The target was immunity protein 7 of a polymorphic toxin system from Thermomonosporaceae, or possibly one domain of it. The site consisted of β-strands and neighboring loops that presented aromatic and charged side chains to the binder, a nanobody.

Target sequence: MAEWALRAETAAGRSYDAPNEALLLRLLGELGPGNQFLVVDRLDAPNDQHYMQIYRELDGTYTIEYRTGAADQHFETGAADLRQTFTVLTGWATGSPDWREGHDWRQWPVP

Starting nanobody: DVQLQASGGGSVQAGGSLRLSCVASQNLDRFRPVGWYRQVPGSQRERVALIFSRHLEYAGSVEGRFTISRDNAKNSIYLQMNNLKPEDSAVYYCRASASQDYWGQGTQVTVSS

Predicted complex (target, then binder):
């Protein structure tokens, strides 16, 4: 797997530098009550506003959000299960051109 | 580049209340998560309360007693601590995260029996 310039953090755990796919899958699998979010930041981006964040809802579904540079470039979708969420996260992490497909992304209103 | 200044600690008897404040030098919208941690000497910092996107998360030991909130206009994060217990005694640190961690300098909370 390509070495990613990423940093991962979960609600319960410490930061993880350069996470690989296996680690990202493990971190997603550990989401649940008491540890409900994962944030993955791009470290090679022009600023610190390039990231994906994942929240596992109490009903077991996932909320996925990403930001591309600024607060007005913030998008959200839902995912039903771990597999869908993992596919989105790894596609985003590797820069796959299709990683957004299959999901209805909603841009957040600018505050 | 990011400065966090925590305040509001002090000494209080068990059952009392304190309100912690943390002022950031930048808009809170930049960070995820923001919140409060605490540390007793010789131990690791432990999570107390976080704001993550539109969700609030609390450590089980403080749920129902502590309330985290924020005021984006003032770049401030608050921790209202009610029904304090001696085991809540610690240095409380505010934290804001954005590709790296930014920490306040801490504010001491001491709860006597």

All structures and binding effects described here were computed, and none was measured. Residues were numbered sequentially along each chain rather than by an antibody convention.

## Candidate 1: R30T/R32F

After R30T/R32F in CDR1, the binder was predicted to lose much affinity relative to the starting design. Binder Arg30 had formed a salt bridge with target Asp48, while Arg32 had paired with target Asp41 and lain against Val39 and Tyr51. The variant could not be placed reliably on the target, and neither substitution could be blamed individually.

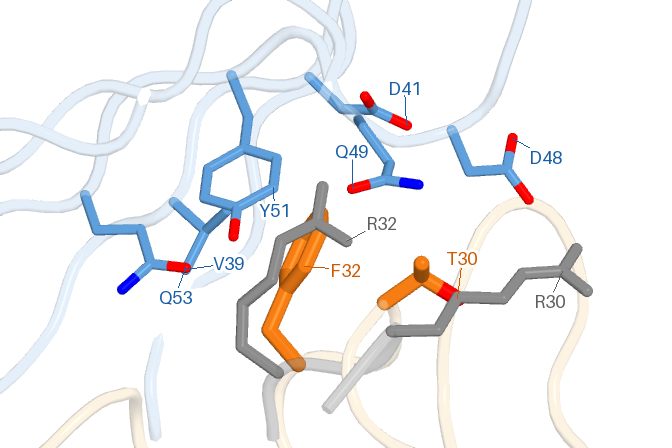
R30T/R32F is shown near target Asp41, Asp48 and Tyr51, with old side chains gray, new ones orange and target residues blue. Dashes in these pictures mark polar contacts in a single prediction; some don't hold up in repeat predictions, and the text doesn't count them.

## Candidate 2: P33F

The affinity of the CDR1 variant P33F was estimated to be higher than that of the starting design, making it the running best. Both side chains rested on target Phe37, but phenylalanine may have covered the ring better. Elsewhere, binder Glu57 gained contact with target Tyr55, while Arg47, Ala98 and Ser99 lost contacts.

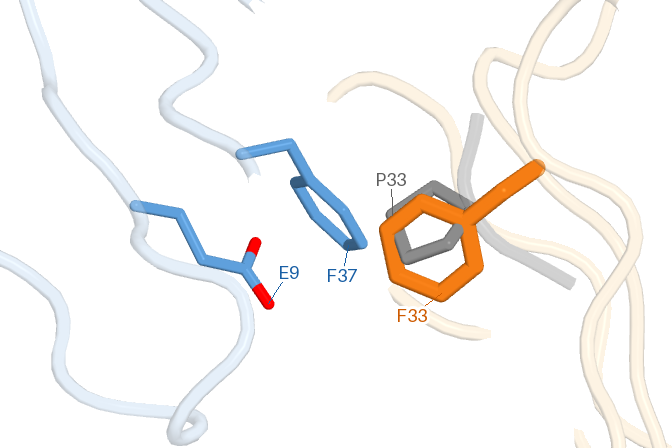
P33F is shown with target Glu9 and Phe37.

## Candidate 3: H55I

H55I in CDR2 lowered predicted affinity. Binder His55 had lain against target Tyr55 and hydrogen-bonded to target Glu57. Isoleucine kept the Tyr55 contact and reached Gln36, but could not supply the hydrogen bond. A new salt bridge from binder Arg54 to that glutamate apparently did not compensate.

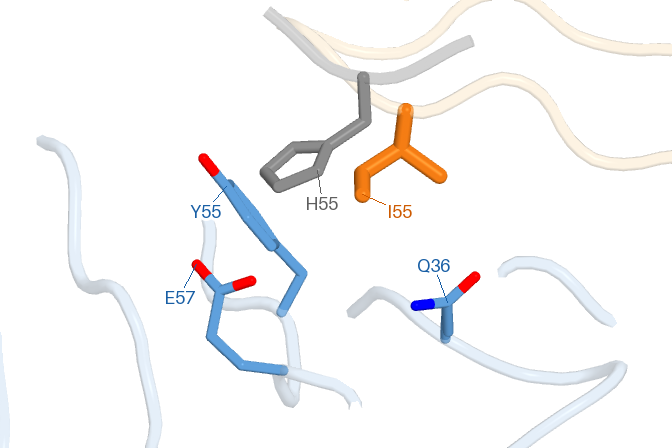
H55I is shown with target Gln36, Tyr55 and Glu57.

## Candidate 4: H55D

If tested, H55D was expected to finish far behind the running best. Aspartate still touched target Tyr55, but put a negative charge beside target Glu57. Repulsion in place of a hydrogen bond probably explained why it fared worse than isoleucine.

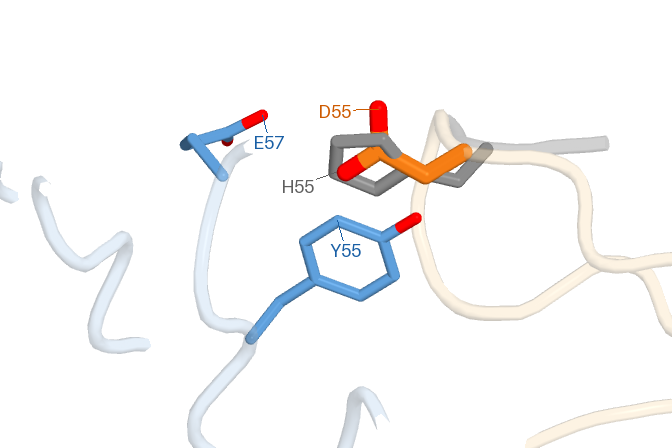
H55D is shown with target Tyr55 and Glu57.

## Candidate 5: F52H

When F52H in CDR2 was modeled, the complex was destabilized. Binder Phe52 had nestled among target Phe37, Val39, Gln53 and Tyr55. The smaller, more polar histidine added a hydrogen bond to Gln53 but lost Val39, suggesting that nonpolar coverage mattered more here.

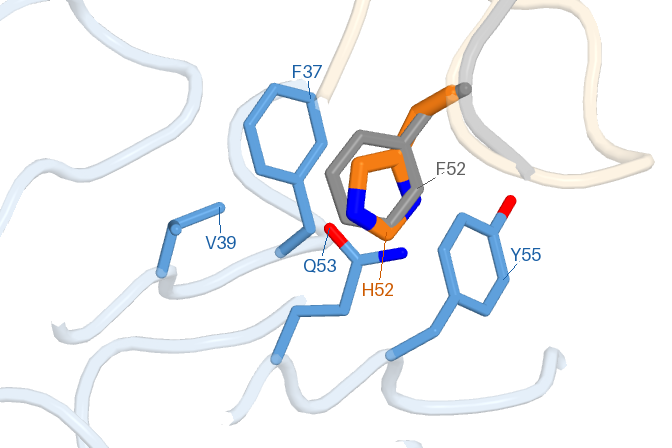
F52H is shown with target Phe37, Val39, Gln53 and Tyr55.

## Candidate 6: R32L/F52L

R32L/F52L brought a large predicted loss in affinity. It removed both the charge that had paired with target Asp41 and the ring that had contacted target Phe37, Val39 and Tyr55. No dependable binding arrangement emerged, and the two effects could not be separated.

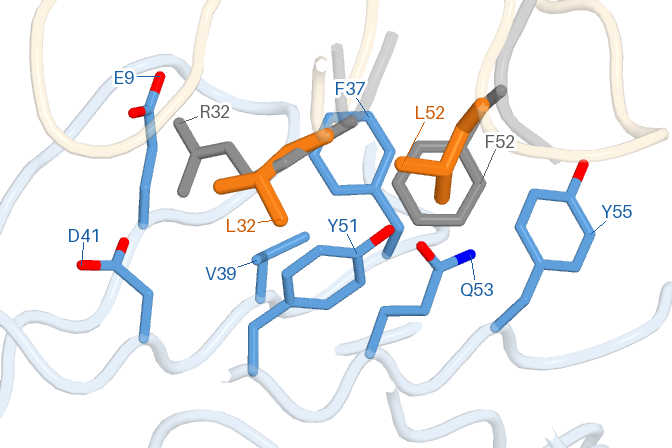
R32L/F52L is shown with target Phe37, Val39, Asp41, Tyr51 and Tyr55.

## Candidate 7: F33L

The F33L variant was estimated to bind more tightly than the running best and replaced it. Leucine sat against target Phe37 as phenylalanine had, while binder Leu50 lost contact with that ring. The contacts did not explain the gain, although an aromatic side chain was evidently unnecessary.

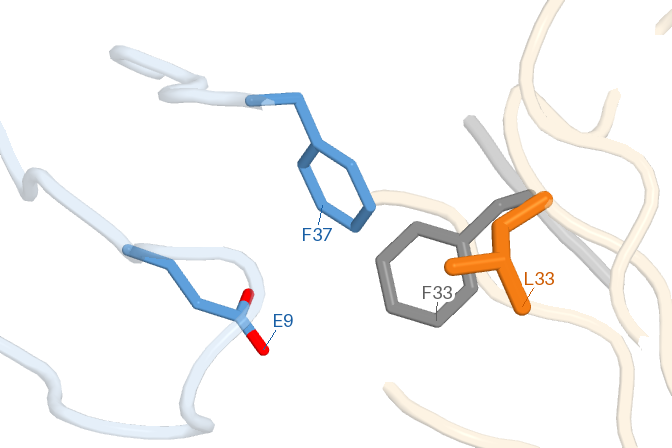
F33L is shown with target Glu9 and Phe37.

## Candidate 8: S53Q/S99T

S53Q/S99T left predicted affinity about unchanged and was not kept. In CDR2, glutamine traded the serine's hydrogen bond to target Glu65 for bonding to target Tyr51 and Gln53, and also touched Trp108. In CDR3, threonine lost a backbone hydrogen bond to target Arg7 but met Asp41, Leu43 and Asp48. These exchanges may have offset one another.

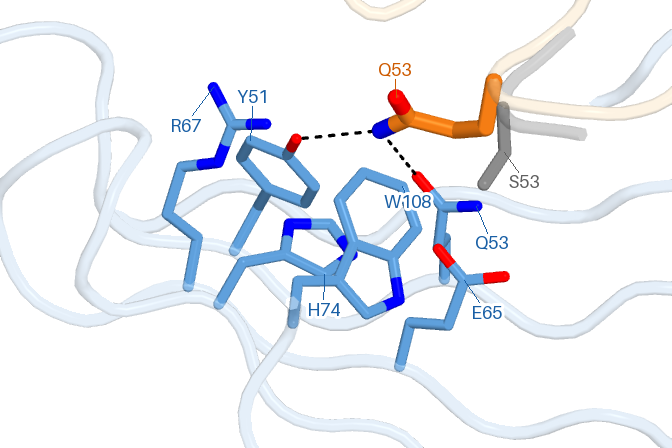
S53Q is shown with target Tyr51, Gln53, Glu65 and Trp108.

## Candidate 9: F52W

In a test, F52W was expected to trail the running best by a wide margin. Tryptophan retained target Phe37, Gln53 and Tyr55 but, like histidine, lost Val39. Its larger ring may have fitted poorly, though the contacts alone did not account for the size of the loss.

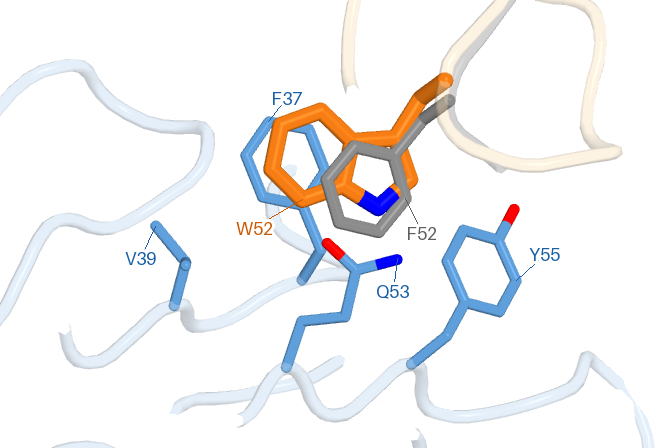
F52W is shown with target Phe37, Val39, Gln53 and Tyr55.

## Candidate 10: E57I/S99R

Modeling E57I/S99R gave a more stable complex, and both substitutions were carried forward. In CDR2, binder Glu57 had hydrogen-bonded to target Tyr55, whereas isoleucine lay against Gln36, Phe37 and Tyr55, a largely aromatic surface suited to a nonpolar side chain.

In CDR3, Arg99 gave up the backbone bond to target Arg7, extended along Asp41, Leu43 and Asp48, and hydrogen-bonded to the backbone of Arg42, Leu43 and Asn47. Arginine's reach and hydrogen-bond donors plausibly suited this acidic loop region. Binder Arg47 and Ala98 also regained contacts. Neither substitution was tried alone, so the gain belonged to the pair.

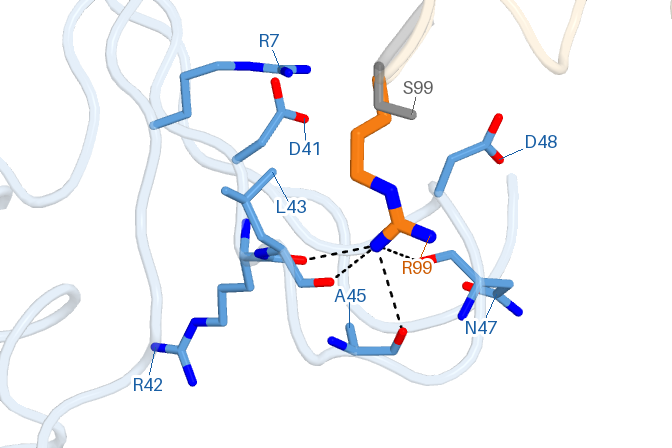
S99R is shown with target Asp41, Arg42, Leu43, Asn47 and Asp48.

## Candidate 11: R54P

After R54P in CDR2, the binder was predicted to lose affinity. Binder Arg54 had formed a salt bridge with target Glu76, whereas proline only grazed Glu65 and Trp108. Neighboring binder Ser53 also lost its hydrogen bonds to target Gln53 and Glu65, possibly because proline altered the loop backbone.

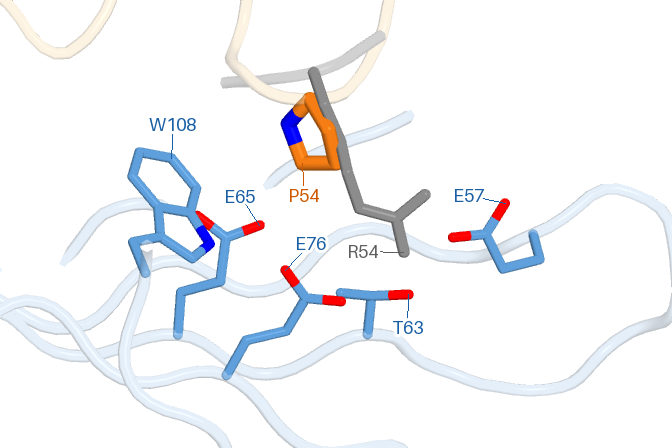
R54P is shown with target Glu65, Glu76 and Trp108.

## Candidate 12: S53Y

The affinity of S53Y was estimated to be lower than that of the running best. Tyrosine lay against target His74 and Trp108 but gave up the serine's hydrogen bonds to target Gln53 and Glu65. Added bulk, even with new contacts elsewhere, seemed a poor substitute for those polar interactions.

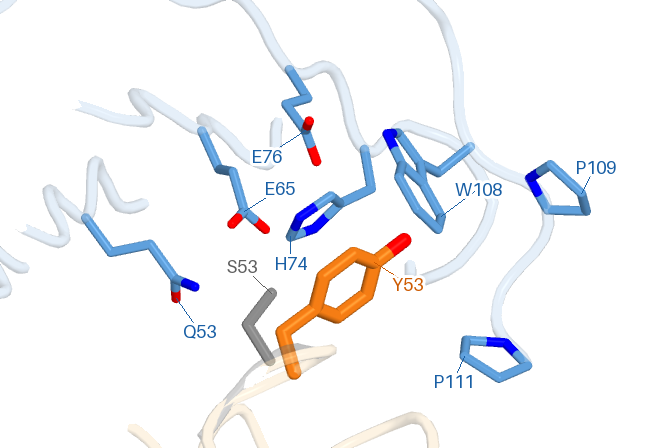
S53Y is shown with target Gln53, Glu65, His74 and Trp108.

## Candidate 13: R30P

R30P sharply reduced predicted affinity. Proline still touched target Gln49, but lost both the salt bridge to Asp48 and the backbone hydrogen bond to Gln49. Binder Asp29 also exchanged its backbone bond to target Arg67 for a salt bridge. Proline has neither a charge nor a backbone NH, so either deficit could have contributed.

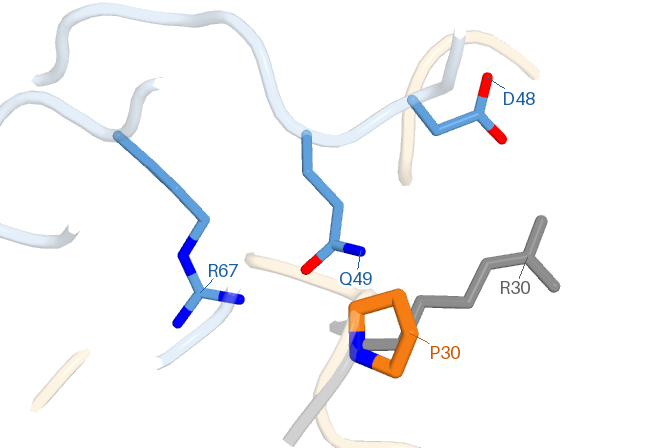
R30P is shown with target Asp48, Gln49 and Arg67.

## Candidate 14: F52I/I57F

If tested, F52I/I57F was expected to fall behind the running best. Binder Ile52 kept only target Phe37 among its former partners, and Phe57 made no consistent contact where isoleucine had met target Gln36, Phe37 and Tyr55. Binder Arg32 also lost a salt bridge to target Glu9. Thinner coverage of the aromatic patch was a likely cause.

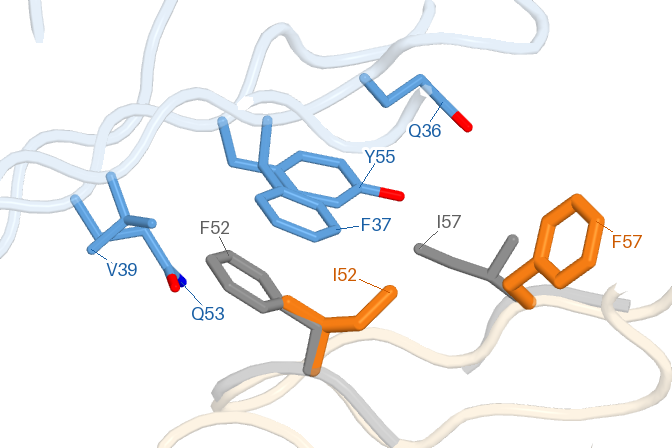
F52I/I57F is shown with target Gln36, Phe37, Val39, Gln53 and Tyr55.

## Candidate 15: R32Q

When R32Q was modeled, the stability of the complex was essentially unaffected, and the running best was retained. Glutamine lost the salt bridges to target Glu9 and Asp41, but hydrogen-bonded to Asp41 and stayed against Val39 and Tyr51. A long polar side chain therefore appeared sufficient without a charge.

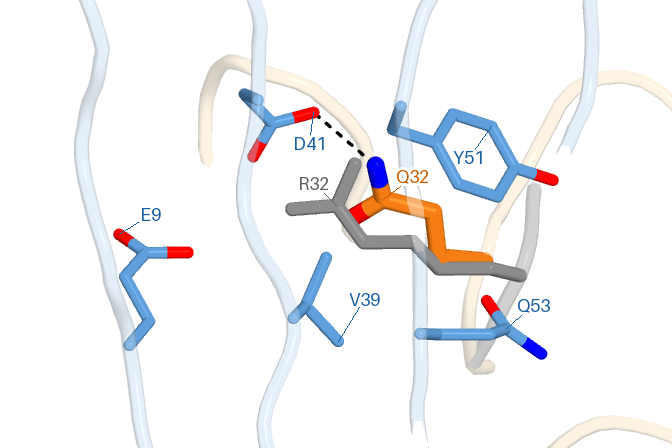
R32Q is shown with target Glu9, Val39, Asp41 and Tyr51.

## Candidate 16: I57W

With I57W, the binder showed a predicted loss in affinity. Tryptophan only brushed target Gln36 and lost isoleucine's contacts with Phe37 and Tyr55. The large ring probably could not settle where the compact side chain had.

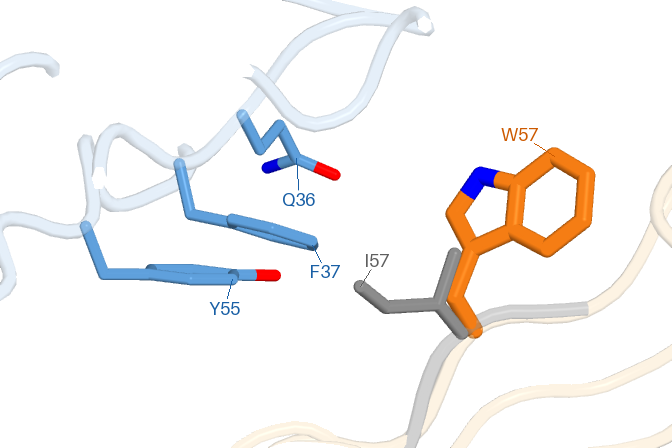
I57W is shown with target Gln36, Phe37 and Tyr55.

## Candidate 17: I57F

The I57F variant was estimated to bind more weakly than the running best. Like tryptophan, phenylalanine lost target Phe37 and Tyr55 and scarcely reached Gln36, suggesting that shape mattered as well as hydrophobicity. This substitution could thus have explained at least part of the loss in candidate 14.

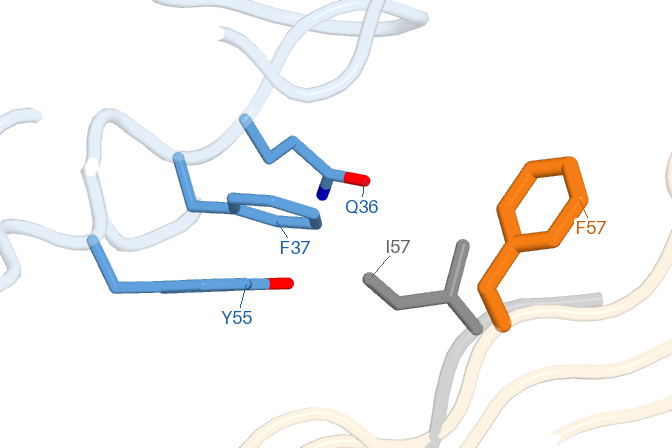
I57F is shown with target Gln36, Phe37 and Tyr55.

## Final design and target preferences

The best design overall was candidate 10, which carried P33L/E57I/S99R relative to the start. Its predicted binding was far better than that of the starting nanobody, and its interface was modeled with confidence.

Final sequence: DVQLQASGGGSVQAGGSLRLSCVASQNLDRFRLVGWYRQVPGSQRERVALIFSRHLIYAGSVEGRFTISRDNAKNSIYLQMNNLKPEDSAVYYCRASARQDYWGQGTQVTVSS

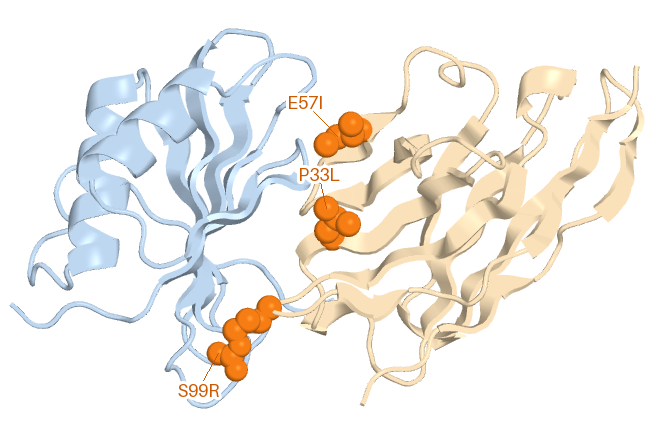
The final complex is shown with the target pale blue, the binder pale orange and the side chains that differ from the start as orange spheres.

The predictions favored well-fitted nonpolar side chains over target Phe37, Val39 and Tyr55: leucine at binder position 33, phenylalanine at 52 and isoleucine at 57. Around this patch they favored polar partners for the target's acidic residues, with binder Arg30 facing Asp48, Ser53 facing Glu65, Arg54 facing Glu76 and His55 facing Glu57. Binder position 32 accepted arginine or glutamine against target Asp41. Arginine at binder position 99, bonded to a target loop backbone, was favored in combination with Ile57.

The largest predicted losses came from proline at binder position 30, tryptophan at 52, aspartate at 55, and the two pairs that made position 32 hydrophobic. The predictions also disfavored histidine at 52, tyrosine at 53, proline at 54, isoleucine at 55, and phenylalanine or tryptophan at 57.